# Recognizing acids and apolar groups on a rubredoxin-like domain

The site on this bacterial rubredoxin-like domain-containing protein sets acidic side chains among aromatic and aliphatic ones. A binder must cover the apolar surface while giving polar partners to any carboxylate it shields from water. The binder here is a 126-residue nanobody, numbered sequentially along its chain, as is the target.

Target sequence: MWYCRVCGLEYDYSPWGGDERTPDHSICECCGIEFGYEDHTISSTRNYRQQWLSAGSKWFDPKRRPNNWDVSSQLGQVPISYR

Starting nanobody: QVQLQESGGGLVQAGGSLRLSCAASGSTDSIYRMGWYRQAPGKEREFVAGIYFNGITLYADSVKGRFTISRDNAKNTVYLQMNSLKPEDTAVYYCAVRDLRLPPNLGPGNDGMDYWGQGTQVTVSS

Modelled complex:
Amino acid sequence: MWYCRVCGLEYDYSPWGGDERTPDHSICECCGIEFGYEDHTISSTRNYRQQWLSAGSKWFDPKRRPNNWDVSSQLGQVPISYR
Amino acid sequence: QVQLQESGGGLVQAGGSLRLSCAASGSTDSIYRMGWYRQAPGKEREFVAGIYFNGITLYADSVKGRFTISRDNAKNTVYLQMNSLKPEDTAVYYCAVRDLRLPPNLGPGNDGMDYWGQGTQVTVSS
């Protein structure tokens, strides 16, 4: 299992490839980050996350949001190096 | 297709301010990110500031605290307020747009952006 560096959304494939250096440039359906740009560094990832949370942690694609979704639980899935 | 129109460039004394505008027109309902880039003579184009569809902003370290990007979502227009200008800020400033209908433009110097404006000159005299 792989996780969005910003919001911790679980993926059944790696958005950054097996080497974590080959992003697919898709958009996280939760936080809206495009994989490969602002989630490349720890500081830019944290900057995007802080602003996303301050704006109410809204889903990019609201139809994909689970009914029992909890942002605090999902943030616990963010890879430790990107927290 | 998206058309970009930049304005607000000019000559200013060091320490001064300028406000750049970039209006996007055409098929603008899928604009994901708008941004400002700059290119000084003999240098590669570099990122200055960006703003996402959801209002999240990013700044290059060299302009953080001095420049402010903002967006009028209804008009698909971004603004760059540039304060405390330095001679090092002298460059042609380009507006650029990432459109979700297109794959990112991964060519050198494009930073994934799909459409580019013509540029506006900013000159900061010492």

All structures and binding outcomes here are predictions, with no experimental measurement behind them.

The target presents H25, I27, G32, I33 and E34 on strands, C31, Y37, E38 and F60 on loops, and N47, Y48, Q51 and W52 on helical surface. In the starting model, the nanobody's CDR1 and CDR3 meet the strands, CDR2 reaches the helical region, and all of these loops approach the acids. Each trial makes changes to the current lead, the best design so far, and is compared with it.

## Trial 1: R33->F and R98->K

The short version for R33->F with R98->K: likely much worse binding, by prediction. In the lead, R33 of CDR1 forms a salt bridge with target E38, and R98 of CDR3 with target E34. The variant cannot be placed reliably on the target. Phenylalanine removes a charge and lysine reshapes one, but their effects cannot be separated. The starting design remains the lead.

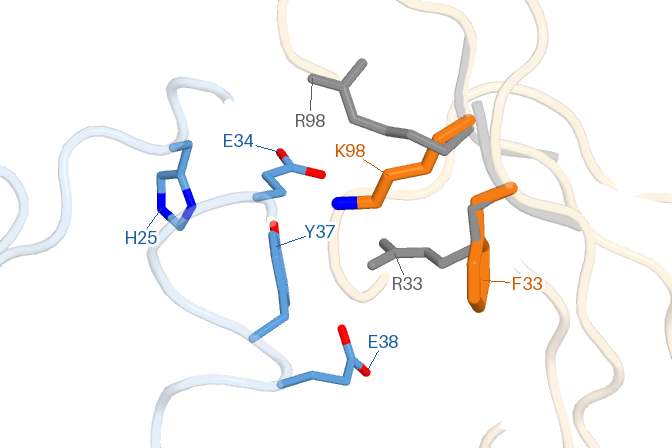
R33->F and R98->K are laid onto the earlier pose near target E34 and E38, with old side chains gray, new ones orange and target residues blue. The close-ups each come from a single predicted structure, whose polar contacts are dashed; only those that persist from model to model count as bonds in the text.

## Trial 2: Y32->N and R33->G

Annotation for Y32->N with R33->G: predicted to be strongly affinity-reducing. The nanobody's Y32, in CDR1, lies against target I27 and E34 and hydrogen-bonds to the backbone of target G32 and E34. Losing its ring together with the neighboring charge plausibly strips CDR1 of its grip, and no dependable pose emerges. Neither change is kept.

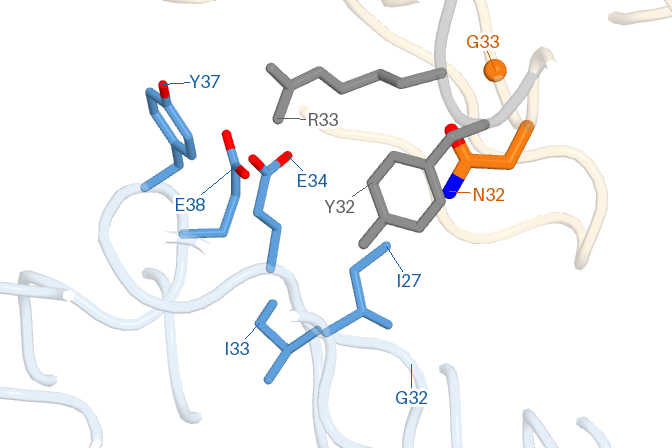
Y32->N and R33->G are overlaid on the earlier pose beside target I27, G32, E34 and E38.

## Trial 3: G55->Q and D114->S

What G55->Q with D114->S produces is tighter predicted binding. Position 55 in CDR2 only grazes target Q51 before and after, and position 114 in CDR3 makes no lasting contact. R33 even loses its salt bridge to target E38, so the contacts do not explain the gain. Removing a negative charge may help against an acidic site, but that is conjecture. Both changes enter the lead.

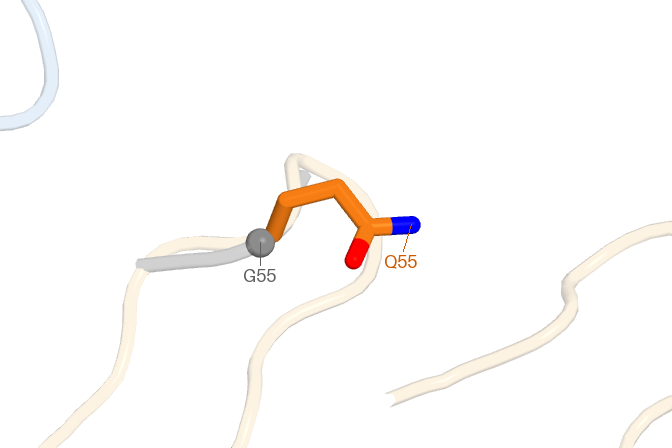
G55->Q is shown with no target residue near enough to be drawn.

## Trial 4: Y32->W and T57->L

The short version for Y32->W with T57->L: binding is expected to be far worse. Tryptophan is bulkier than tyrosine and lacks its hydroxyl, so it may fit poorly against the target strands. T57, in CDR2, hydrogen-bonds to target Q51 through its backbone, which leucine could in principle also do. With no trustworthy model of the complex, the cause stays open, and the lead stands.

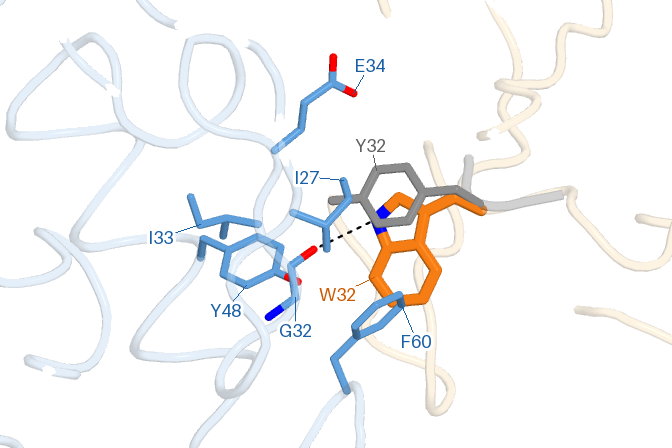
Y32->W is shown among target I27, G32, E34 and F60.

## Trial 5: Y52->N

Annotation for Y52->N: strongly affinity-enhancing in the prediction. The CDR2 tyrosine rests against target E38 and Y48, whereas asparagine hydrogen-bonds to Y48. The nanobody's T57 gains a backbone hydrogen bond to target N47. Its Y32 trades contact with target E34 for F60, which F53 releases. A small polar side chain may let CDR2 settle more comfortably against the helical surface. N52 is carried forward.

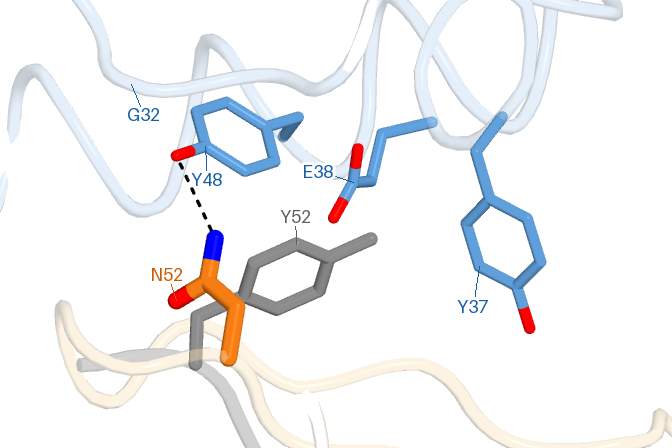
Y52->N is shown beside target Y37, E38 and Y48.

## Trial 6: R33->F

What R33->F produces on its own is much weaker computed binding. In the current lead, R33 forms salt bridges with target E34 and E38 and lies against Y37. Phenylalanine keeps only the Y37 contact. New contacts elsewhere, including L58 with target S44 and the D111 backbone with target Y37, do not compensate. The acids appear to need a positive partner here, and R33 stays.

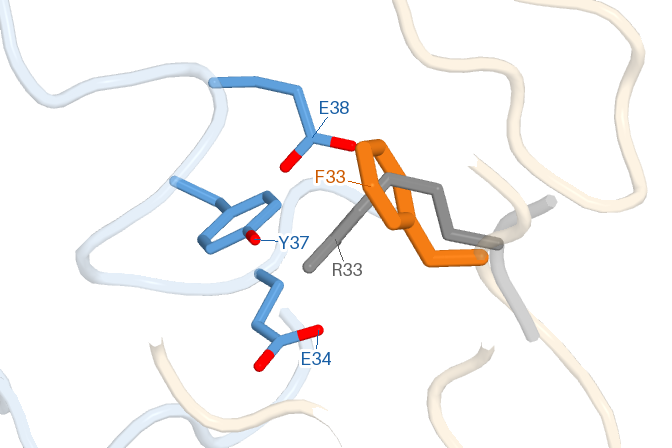
R33->F is shown facing target E34, Y37 and E38.

## Trial 7: Y32->T and R98->Y

The short version for Y32->T with R98->Y: the model points to much worse binding. Threonine makes no sustained contact where Y32 touches target I27 and F60 and hydrogen-bonds to the backbone of target G32. Y98 rests against target E34 but cannot form the arginine's salt bridge. Either loss could matter, and both changes are dropped.

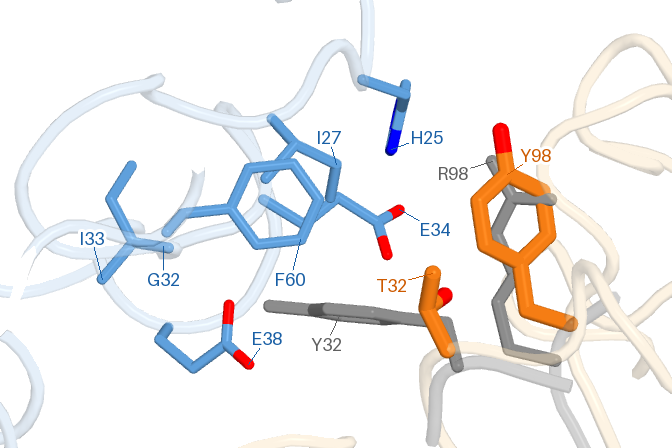
Y32->T and R98->Y are shown with target I27, G32, E34 and F60.

## Trial 8: L58->Y and M113->Y

Annotation for L58->Y with M113->Y: computed to be affinity-enhancing. In CDR2, L58 merely brushes target N47, while tyrosine lies against target E38 and hydrogen-bonds to it. In CDR3, position 113 goes from no regular contact to a faint touch on target Y37.

The nanobody's N52 switches its hydrogen bond from target Y48 to E38, and Y32 returns from target F60 to E34. Better polar pairing around E38 is a plausible explanation, though this trial isolates neither change. Both join the lead.

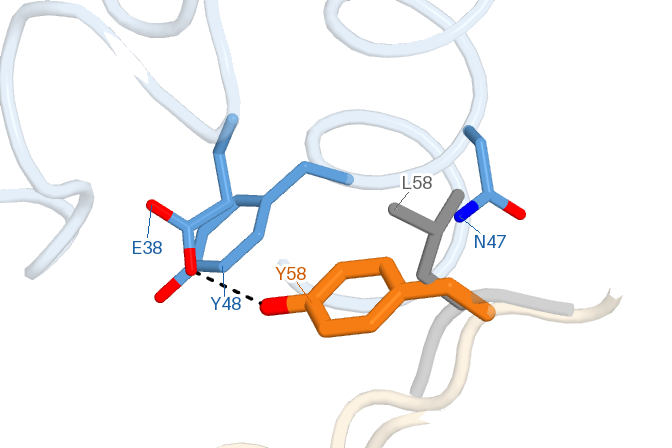
L58->Y is shown beside target E38, N47 and Y48.

## Trial 9: T57->S and L100->M

What T57->S with L100->M produces is weaker binding in the model. Serine retains the backbone hydrogen bond to target Q51 but loses threonine's side-chain bond to Q51 and backbone bond to N47. In CDR3, methionine touches target I27 just as leucine does. N52 also lets go of target E38. Threonine's branching may help position CDR2, although methionine could share the blame. The lead is unchanged.

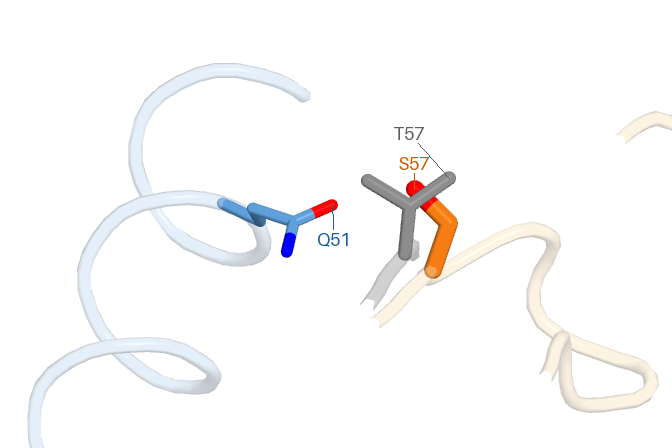
T57->S is shown next to target Q51.

## Trial 10: L100->V and L106->A

The short version for L100->V with L106->A: worse binding is predicted. Valine still reaches target I27, but alanine gives up the contact that L106 makes with target H25. Elsewhere, I56 loses target W52 and N52 loses its bond to target E38. Shortening these CDR3 side chains probably thins the apolar cover over the strands. The lead keeps both leucines.

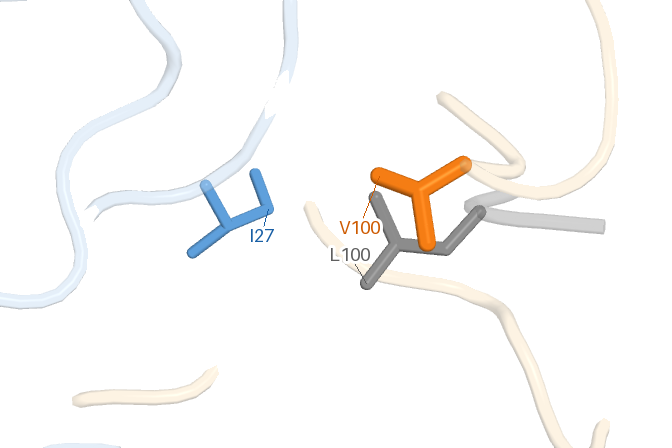
L100->V is shown against target I27.

## Trial 11: Y32->E and R98->L

Annotation for Y32->E with R98->L: expected to be severely affinity-reducing. The pair puts a carboxylate in place of the ring beside target E34 and removes the arginine that pairs with that acid. Charge repulsion is a reasonable suspect, but the variant has no credible pose in which to check it. It is set aside.

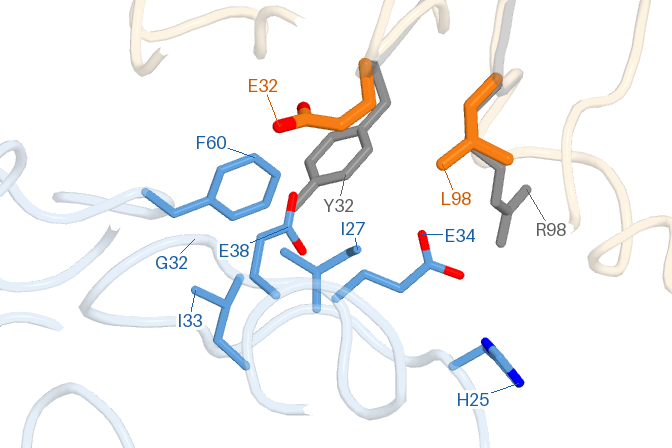
Y32->E and R98->L are superimposed on the earlier pose near target I27, G32, E34 and E38.

## Trial 12: Y58->F and L106->I

What Y58->F with L106->I produces is a predicted weakening of binding. Phenylalanine lies against target E38 and Y48 but has no hydroxyl to bond to the acid, and N52 shifts from E38 to Y48. Isoleucine only skims target H25, where leucine sits firmly. The missing hydroxyl and the looser CDR3 contact may each contribute. Neither change is adopted.

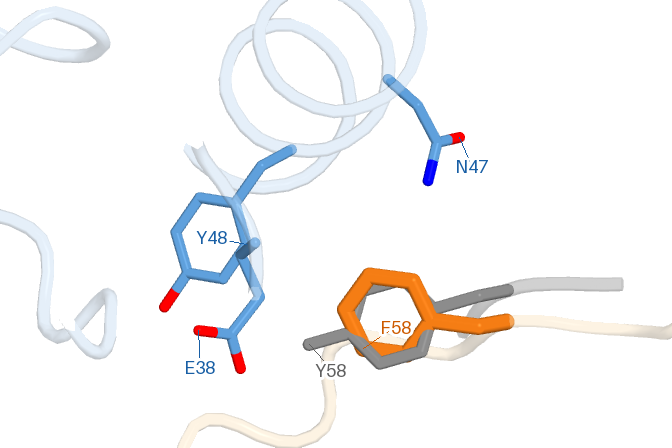
Y58->F is shown with target E38, N47 and Y48.

## Trial 13: Y58->L

The short version for Y58->L: likely worse binding, as modelled. Leucine makes only glancing contact with target Y37 and N47, abandoning E38. The R33 salt bridge and N52 hydrogen bond to that acid disappear too. This lone reversal shows that Y58 contributes even with Y113 present, perhaps by organizing the polar network around target E38. Y58 stays.

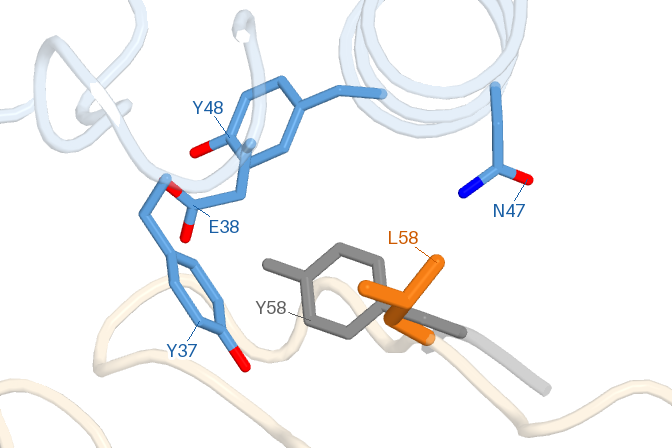
Y58->L is shown near target Y37, E38 and N47.

## Trial 14: Y58->L and G107->H

Annotation for Y58->L with G107->H: affinity-reducing, according to the prediction. Leucine again forfeits the tyrosine's hold on target E38, and R33 loses its bridge there. Y32 also releases target E34. Position 107 in CDR3 stays clear of the target as either residue. The leucine could account for the result, with no evident rescue from histidine, and the lead holds.

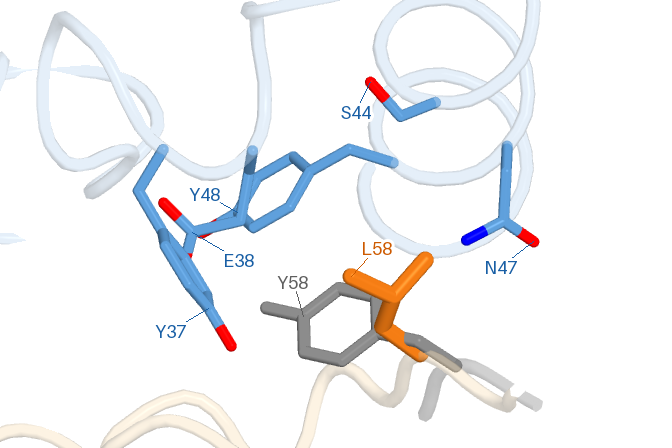
Y58->L is shown among target Y37, E38, S44, N47 and Y48.

## Trial 15: F53->W and R98->K

What F53->W with R98->K produces is far weaker predicted binding. In CDR2, tryptophan preserves phenylalanine's contacts with target G32 and F60 and adds a hydrogen bond to the G32 backbone. Lysine keeps the salt bridge to target E34, although Y32 no longer rests on that residue. These contacts do not explain so large a drop. Both changes are discarded.

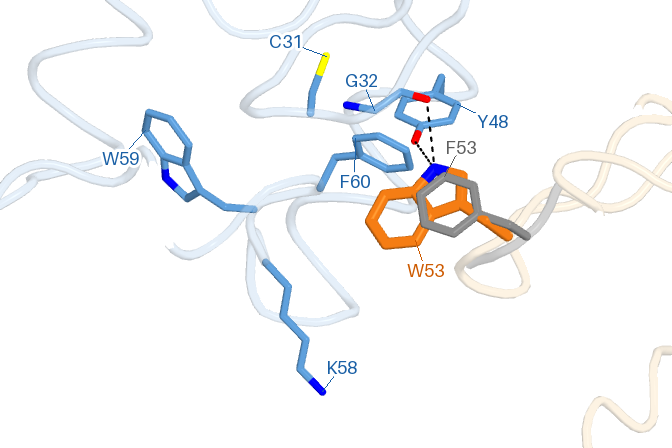
F53->W is shown beside target C31, G32, Y48 and F60.

## Trial 16: Y32->R

The short version for Y32->R: a large loss of binding is predicted. Arginine touches target I27, I33 and E34, keeps the hydrogen bond to the G32 backbone, and forms a salt bridge with E38. However, the bond to the E34 backbone goes, R33 and N52 lose target E38, and N54 loses target Y48.

The new charge seems to displace existing partners. Since every other replacement tried here also belongs to a poor variant, tyrosine's particular shape and hydroxyl probably matter. Y32 remains.

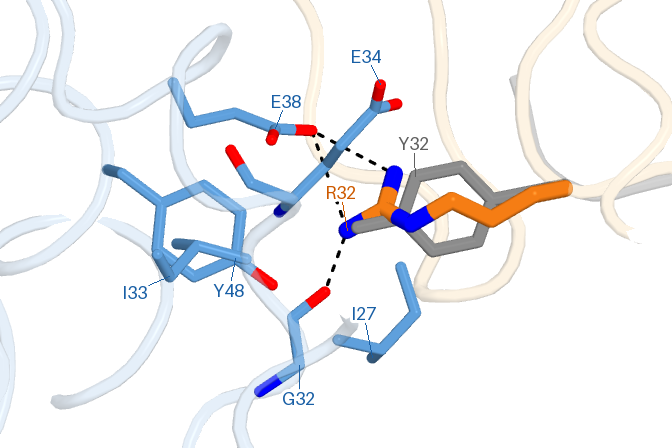
Y32->R is shown with target I27, G32, I33, E34 and E38.

## Trial 17: F53->L and R98->P

Annotation for F53->L with R98->P: modelled as sharply affinity-reducing. Leucine leaves target G32 and scarcely reaches F60. Proline loses the salt bridge to target E34 and may also distort CDR3. The nanobody shifts on the target, with Y32 losing target E34 and R33 losing E38. The disruption cannot be assigned to one change, and neither is retained.

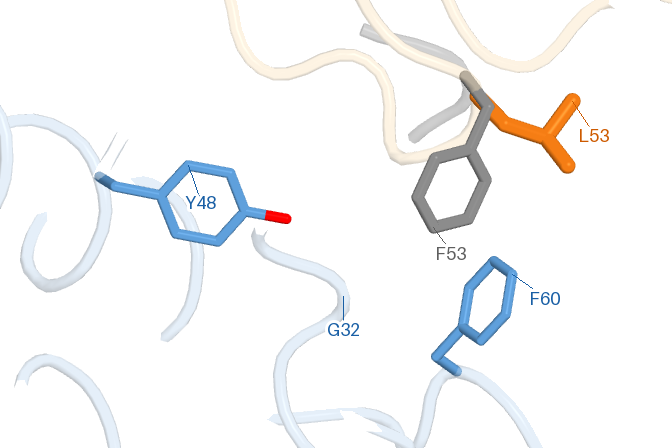
F53->L is shown near target G32, Y48 and F60.

## Trial 18: Y32->W and P104->K

What Y32->W with P104->K produces is much weaker binding by computation. Tryptophan replaces the tyrosine on the target strands, and a flexible, charged lysine replaces the CDR3 proline resting on target H25. The model finds no convincing placement. The same happens in trial 4, which casts suspicion on tryptophan without isolating it. The lead stands.

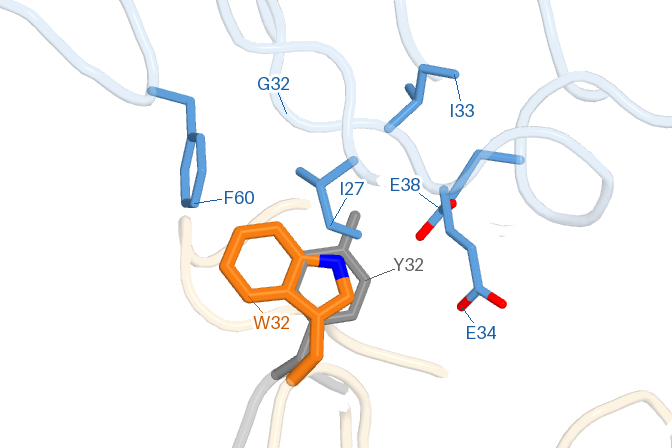
Y32->W is shown amid target I27, G32, E34, E38 and F60.

## Trial 19: L100->V

The short version for L100->V: binding is expected to be worse. Valine still contacts target I27, and the one loss is in another loop, the T57 backbone hydrogen bond to target N47. The contacts explain little, though leucine may fit I27 more closely. Valine alone thus carries a cost, leaving the share of L106->A in trial 10 uncertain. L100 is kept.

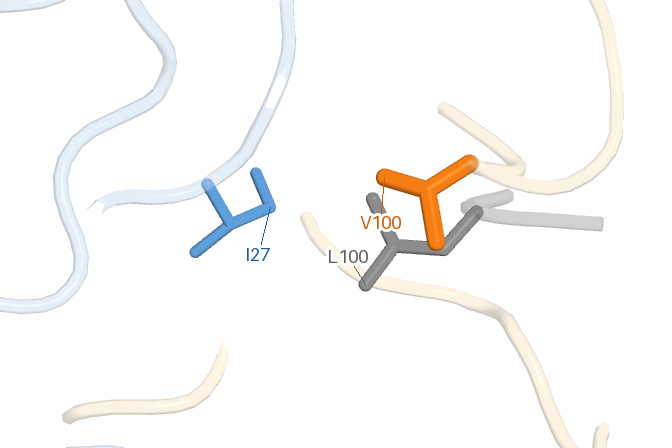
L100->V is shown alongside target I27.

## The resulting design

The best design is the lead from trial 8, carrying Y52->N, G55->Q, L58->Y, M113->Y and D114->S. It is predicted to bind far better than the starting nanobody, and its interface is modelled with confidence.

Final nanobody: QVQLQESGGGLVQAGGSLRLSCAASGSTDSIYRMGWYRQAPGKEREFVAGINFNQITYYADSVKGRFTISRDNAKNTVYLQMNSLKPEDTAVYYCAVRDLRLPPNLGPGNDGYSYWGQGTQVTVSS

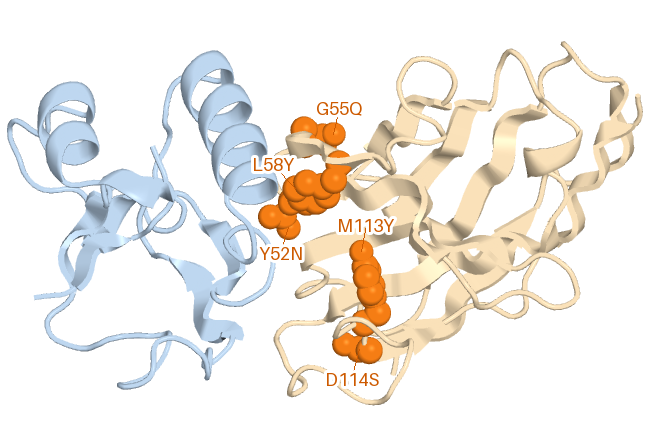
The whole final complex shows the target in pale blue and the nanobody in pale orange, with side chains that differ from the start as orange spheres.

## What this target wants from a binder

The predictions favor an organized set of partners for the target's acids. On the nanobody, R33 bridges target E34 and E38, while a small polar N52 and the hydroxyl of Y58 hydrogen-bond to E38. Single changes support each of these choices. R98 also pairs with target E34, and every variant replacing it fares badly, though it is never changed alone.

Around this polar center, the models favor close fit. The nanobody's Y32 supplies a ring and hydrogen bonding to the target strands, and F53 covers target G32 and F60. L100 meets target I27, while P104 and L106 rest on target H25. At the helical surface, the nanobody's N54, I56 and T57 combine hydrogen bonds with apolar contact across target N47, Y48, Q51 and W52. The individual value of Q55, Y113 and S114 remains unresolved.

The predictions argue against removing the charge at nanobody position 33, replacing the tyrosines at 32 or 58, keeping a bulky tyrosine at 52, or shortening L100. They also caution against judging a change by its new contacts alone, since an added salt bridge can come at the expense of the network already in place.